Researcher: How does a nanobody grip a mostly helical surface where greasy leucine, isoleucine and tryptophan side chains lie among charged lysines and an aspartate? That is the problem at this site on a UPF0033 domain-containing protein from an uncultured archaeon.

The target sequence is: MDSSPSLRPDKVVDARGIPCPGPLLRLIDEFKNLAAGDIISVYSTDEGVKVDCRAWARKSGNEFLGDFEREGYYEVAVKKIAGEM

The starting nanobody is: QVQLQESGGGLVQPGGSLRLSCSASGSTSGIVVMGWYRQALGKQRELVANISIGFATRYIDSVKGRFTISRDNAKNMVYLQMNSLKPEDTAVYFCNAIVIVDYIGYRTENYWGQGTQVTVSS

Modeller: Nonpolar groups need a close fit, while polar groups that give up water need new partners. All structures and binding effects here are predictions, with no binder made or tested. Numbering runs sequentially along each chain, without an antibody scheme.

At the start, the binder's CDR1 puts Val33 against target Pro21 and Leu25. In CDR2, Asn50 meets Pro21, Arg58 meets Pro19, Ser52 hydrogen-bonds to Asp52, and Ile53 rests on Ala55, Trp56 and Lys59. In CDR3, Ile98 covers Leu25, Ile100 meets Ile28 and Trp56, and Tyr106 lies against Phe31, Lys32 and Trp56.

Researcher: What does the mutation I100V do in the binder's CDR3?

Modeller: The design ranks far higher than the start and becomes the current lead. Ile100 touches target Ile28 and Trp56, whereas Val100 touches only Ile28. A lost contact does not explain such a gain. Valine is still branched and nonpolar but one carbon shorter, so perhaps it lets the loop settle more comfortably against the helices.

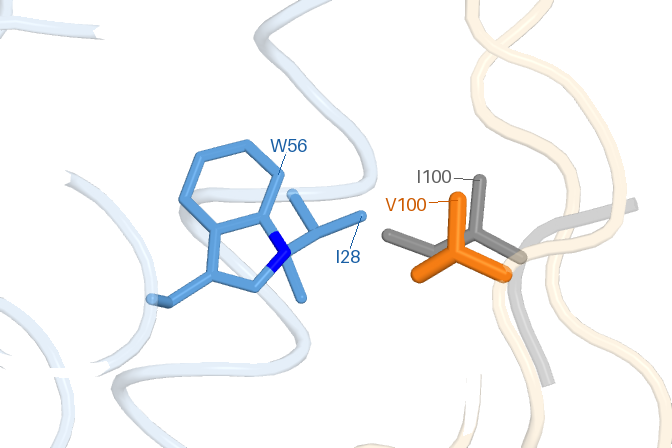
Binder mutation I100V beside target Ile28 and Trp56, with the old side chain gray, the new one orange and target residues blue. Each close-up shows one of several predicted models, with close polar atoms joined by dashes; a bond that most other predictions lack is treated as absent in the text.

Researcher: And Y106Q, further along that loop?

Modeller: It ranks far lower than the current lead. Tyr106 spreads over target Ile28, Phe31, Lys32 and Trp56, but with glutamine there is no reliable prediction of how the binder sits. A flexible amide probably cannot replace a broad ring that suits both aromatic neighbours and the hydrocarbon stem of a lysine.

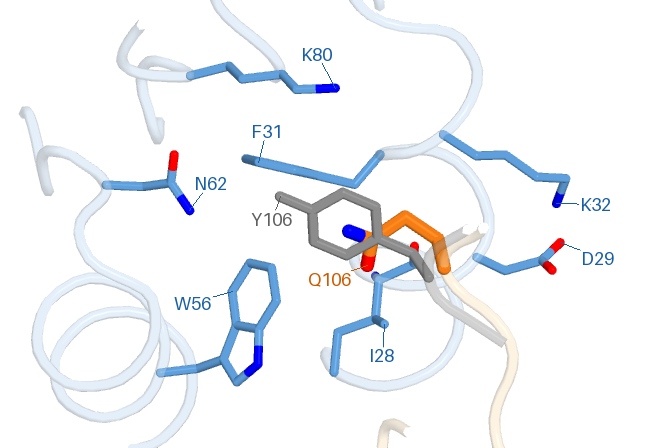
Y106Q overlaid on the earlier design's pose, with target residues including Ile28, Phe31, Lys32 and Trp56.

Researcher: What about V32G in CDR1?

Modeller: That design falls far lower in the ranking. The binder's Val32 rests against target Ile28, and the glycine version has no dependable docked arrangement. Removing the side chain plausibly uncovers part of the hydrophobic patch and loosens the loop as well.

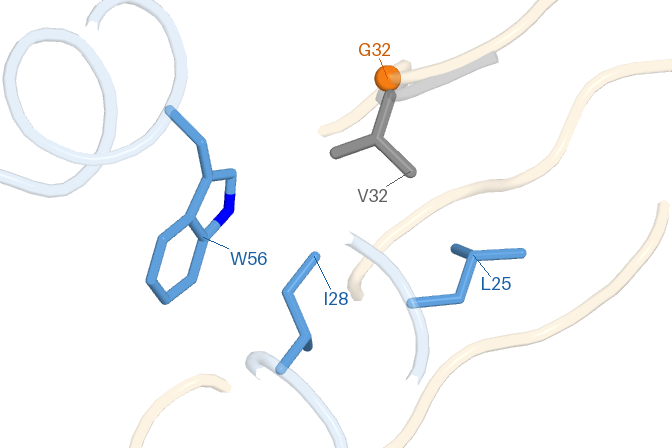
V32G placed on the earlier design's pose, near target Leu25, Ile28 and Trp56.

Researcher: How does G105A fare in CDR3?

Modeller: It ranks about level with the current lead and is not kept. Glycine and alanine both only graze target Lys32, so the added methyl group seems to find little to grip or collide with.

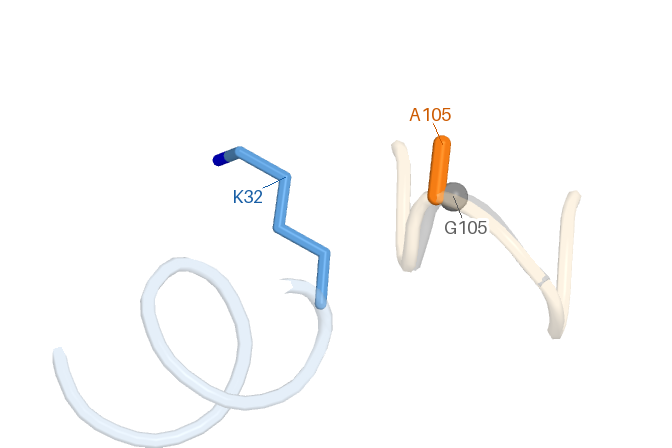
G105A with target Lys32.

Researcher: What happens with F55G in CDR2?

Modeller: This one ranks higher, and the current lead now carries I100V/F55G. The binder's Phe55 has no consistent partner on the target, while Gly55 just brushes Asp52. So slight a contact explains little. My inference is that the ring contributes nothing to the interface, and that glycine lets the loop turn more easily.

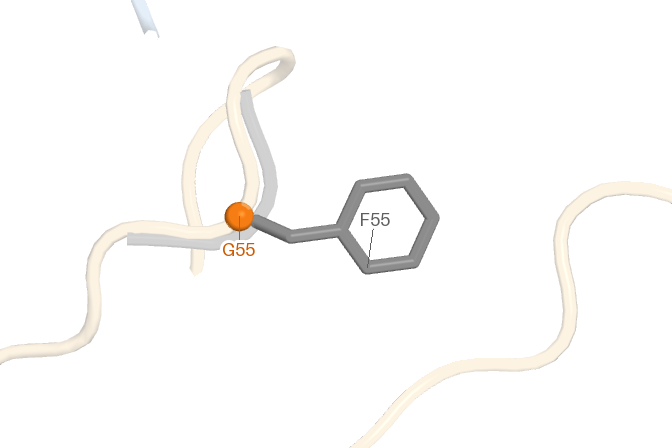
F55G, with no target residue near enough to be drawn.

Researcher: And I53L, in the same loop?

Modeller: The design ranks far lower, so Ile53 stays. Both side chains lie against target Ala55, Trp56 and Lys59, and in this variant the binder's Val33 also picks up target Leu25. The contacts therefore do not account for the drop. Isoleucine branches nearer the backbone than leucine, and that shape may matter for fitting this helix or holding the loop.

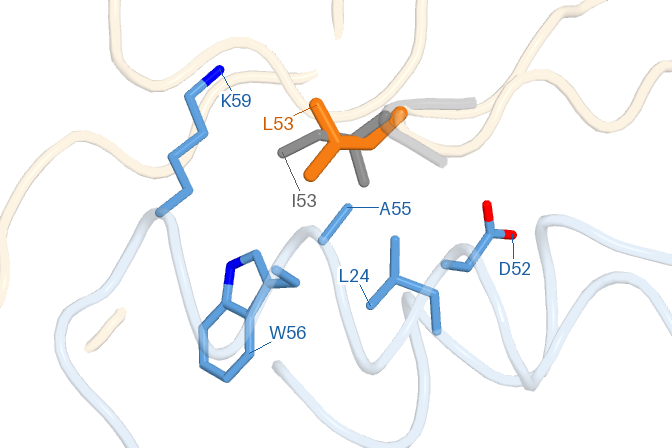
I53L among target Leu24, Asp52, Ala55, Trp56 and Lys59.

Researcher: What does S29D do in CDR1?

Modeller: The ranking is essentially unchanged, and serine stays. The binder's Ser29 skims target Lys59, and Asp29 forms a hydrogen bond to it through its own backbone. The new carboxylate makes no predicted salt bridge, so bringing opposite charges near each other appears insufficient here.

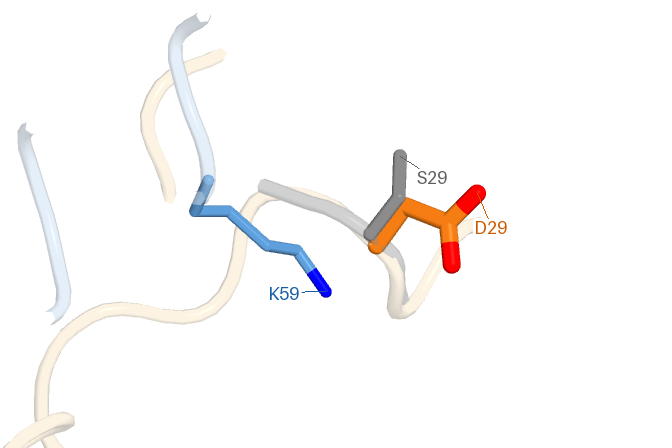
S29D next to target Lys59.

Researcher: What about S29Y at that position?

Modeller: It too ranks about the same and is not carried forward. Where serine makes glancing contact, Tyr29 lies against target Lys59, with hydrogen bonding that involves the backbone of each residue. The binder's Ile53 also gains contact with target Asp52. The added contacts may be worth little because water competes for them at the edge of the site.

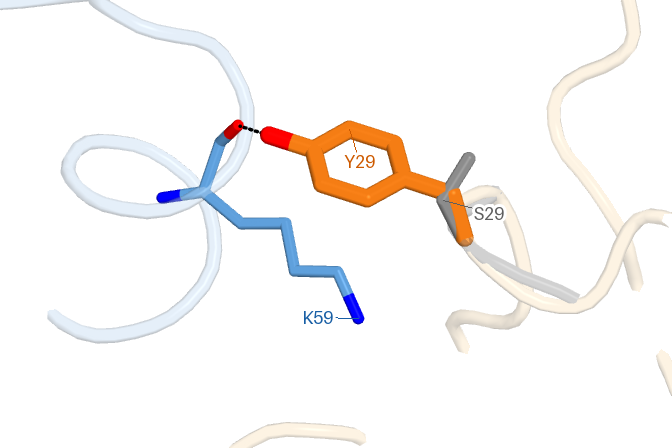
S29Y alongside target Lys59.

Researcher: How does R58K compare, in CDR2?

Modeller: It ranks neither higher nor lower to any real degree, so Arg58 remains. Either side chain leans on target Pro19, and the binder's Ile53 again gains target Asp52. Both residues offer a long hydrocarbon stem and a positive tip, which may be why they are interchangeable here.

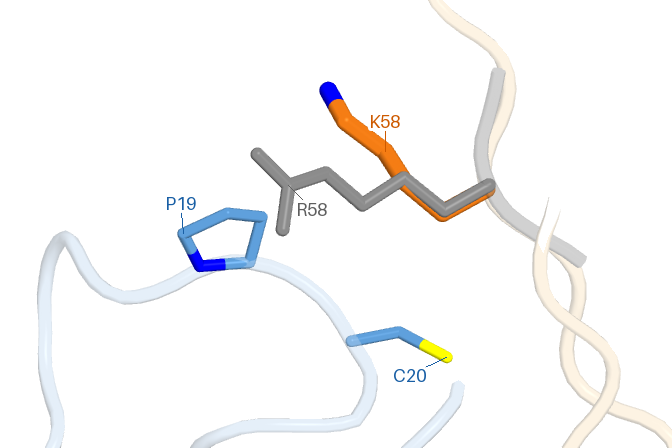
R58K near target Pro19 and Cys20.

Researcher: And G55L?

Modeller: That ranks lower than the current lead. The binder's Leu55 only brushes target Asp52, just as Gly55 does, so its bulk buys no packing. Phenylalanine and leucine both trail glycine, which suggests that backbone freedom matters more here than hydrophobic surface.

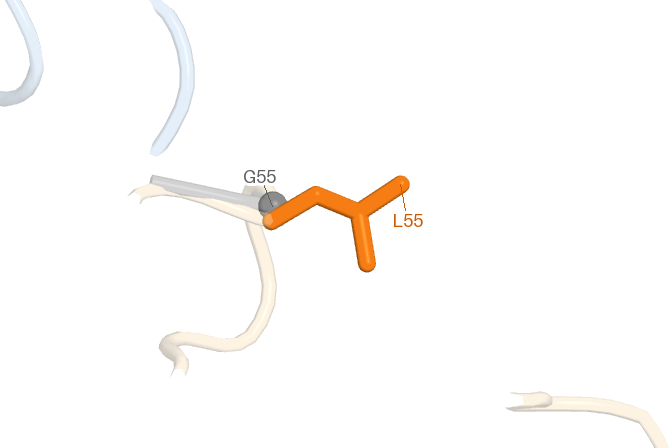
G55L, with no target residue within drawing range.

Researcher: What about its neighbour, with G54A?

Modeller: Alanine there ranks far lower. The binder's Gly54 makes a backbone hydrogen bond to target Asp52, and with Ala54 the placement of the binder becomes uncertain. Even a methyl group may crowd the helix, or the turn may need backbone angles that favor glycine.

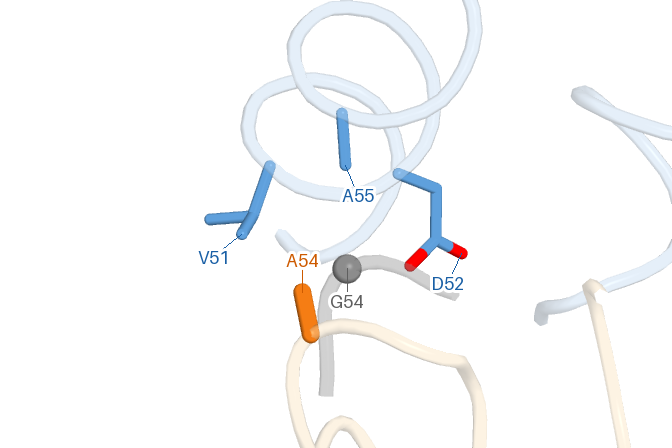
G54A superimposed on the site formed by target Val51, Asp52 and Ala55.

Researcher: What comes of I98S in CDR3?

Modeller: A far lower rank. The binder's Ile98 covers target Leu25, but Ser98 keeps no lasting contact with the target. The binder's Val32 also loses its hold on target Ile28. A small polar side chain is a poor partner for leucine, and the second loss suggests that Ile98 helps support the surrounding packing.

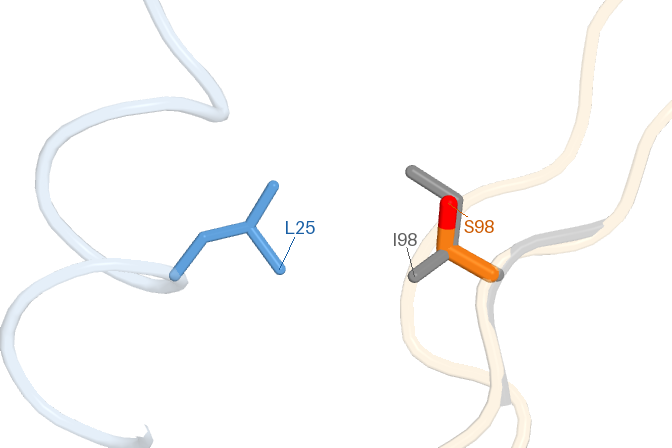
I98S opposite target Leu25.

Researcher: How about S29Q in CDR1?

Modeller: Its rank is much the same, so the current lead stands. Glutamine, like serine, makes only fleeting contact with target Lys59. With acidic, aromatic and amide replacements all about level, binder position 29 looks tolerant.

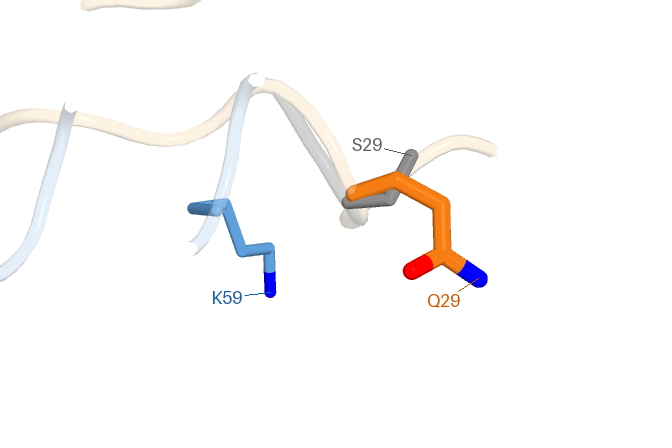
S29Q near target Lys59.

Researcher: What does S52G do in CDR2?

Modeller: It ranks higher and joins I100V/F55G in the current lead. The binder's Ser52 hydrogen-bonds to target Asp52, while Gly52 scarcely reaches it. In exchange, the backbones of binder Gly55 and Ala56 now hydrogen-bond to that aspartate, and Ile53 packs against it. Removing the serine side chain probably lets the loop close around the carboxylate, for which backbone NH groups are good partners.

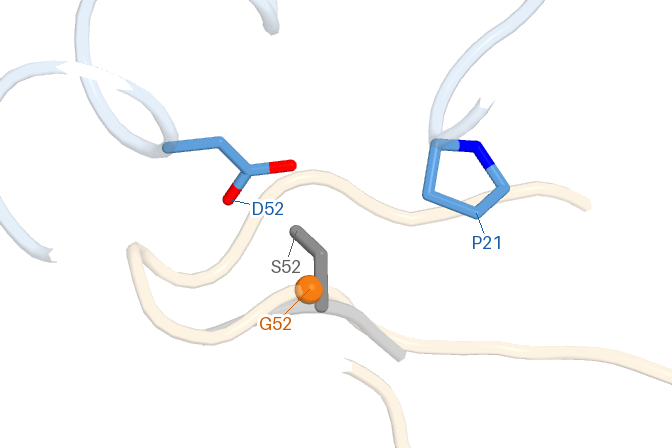
S52G with target Pro21 and Asp52.

Researcher: And G54S, on that background?

Modeller: The design ranks far lower. Binder Gly54 hydrogen-bonds to target Asp52 through its backbone, and the serine version yields no trustworthy binding geometry. A hydroxyl could in principle bond to aspartate, but the result matches alanine, pointing again to limited room or a strained turn.

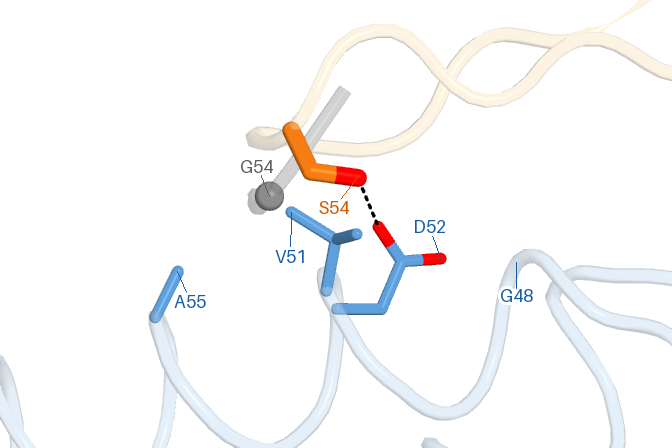
G54S overlaid near target Gly48, Val51, Asp52 and Ala55.

Researcher: What about G54E?

Modeller: Glutamate also ranks far lower than the current lead. In place of the glycine's backbone bond to target Asp52, there is no credible docked structure to inspect. Repulsion between carboxylates could contribute, but neutral alanine and serine fare badly too, so the simpler inference is that this position does not accommodate a side chain.

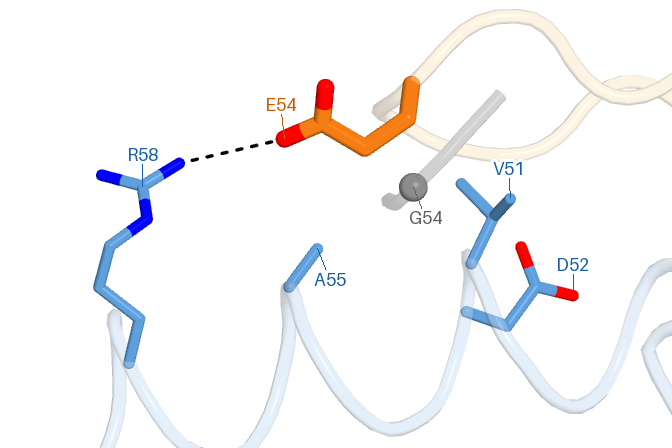
G54E overlaid near target Val51, Asp52, Ala55 and Arg58.

Researcher: Which design comes out best overall?

Modeller: The one carrying S52G/F55G/I100V. It ranks far higher than the start, and its interface is predicted with confidence. Each of the retained mutations makes a residue smaller.

Its sequence is: QVQLQESGGGLVQPGGSLRLSCSASGSTSGIVVMGWYRQALGKQRELVANIGIGGATRYIDSVKGRFTISRDNAKNMVYLQMNSLKPEDTAVYFCNAIVVVDYIGYRTENYWGQGTQVTVSS

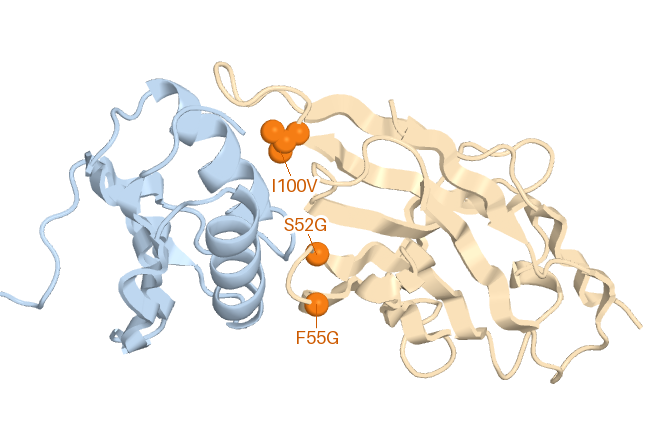
The whole final complex, with the target pale blue, the binder pale orange and the side chains that differ from the start as orange spheres.

Researcher: So what does this target want from a binder?

Modeller: The predictions favor well-fitted nonpolar cover for its hydrophobic patch. That means binder Ile98 on target Leu25, Val32 and Val100 on Ile28, and the ring of Tyr106 across Ile28, Phe31, Lys32 and Trp56. Shape counts as well as greasiness: valine is preferred to isoleucine at 100, and isoleucine to leucine at 53, which rests on target Asp52, Ala55, Trp56 and Lys59.

For target Asp52, they favor a compact CDR2 with glycine at 52, 54 and 55, where the backbones of Gly54, Gly55 and Ala56 supply the hydrogen bonds. Binder Ala56 also meets target Cys20 and Gly48. Val33 and Asn50 cover target Pro21, though none of these three binder residues is varied, and either arginine or lysine at 58 suits target Pro19.

The changes to avoid, by these predictions, are a side chain at binder position 54, bulk at 55, and stripping the nonpolar surface from 32, 98 or 106. Positions 29 and 105 accept the replacements tried but gain nothing, even where new contacts appear.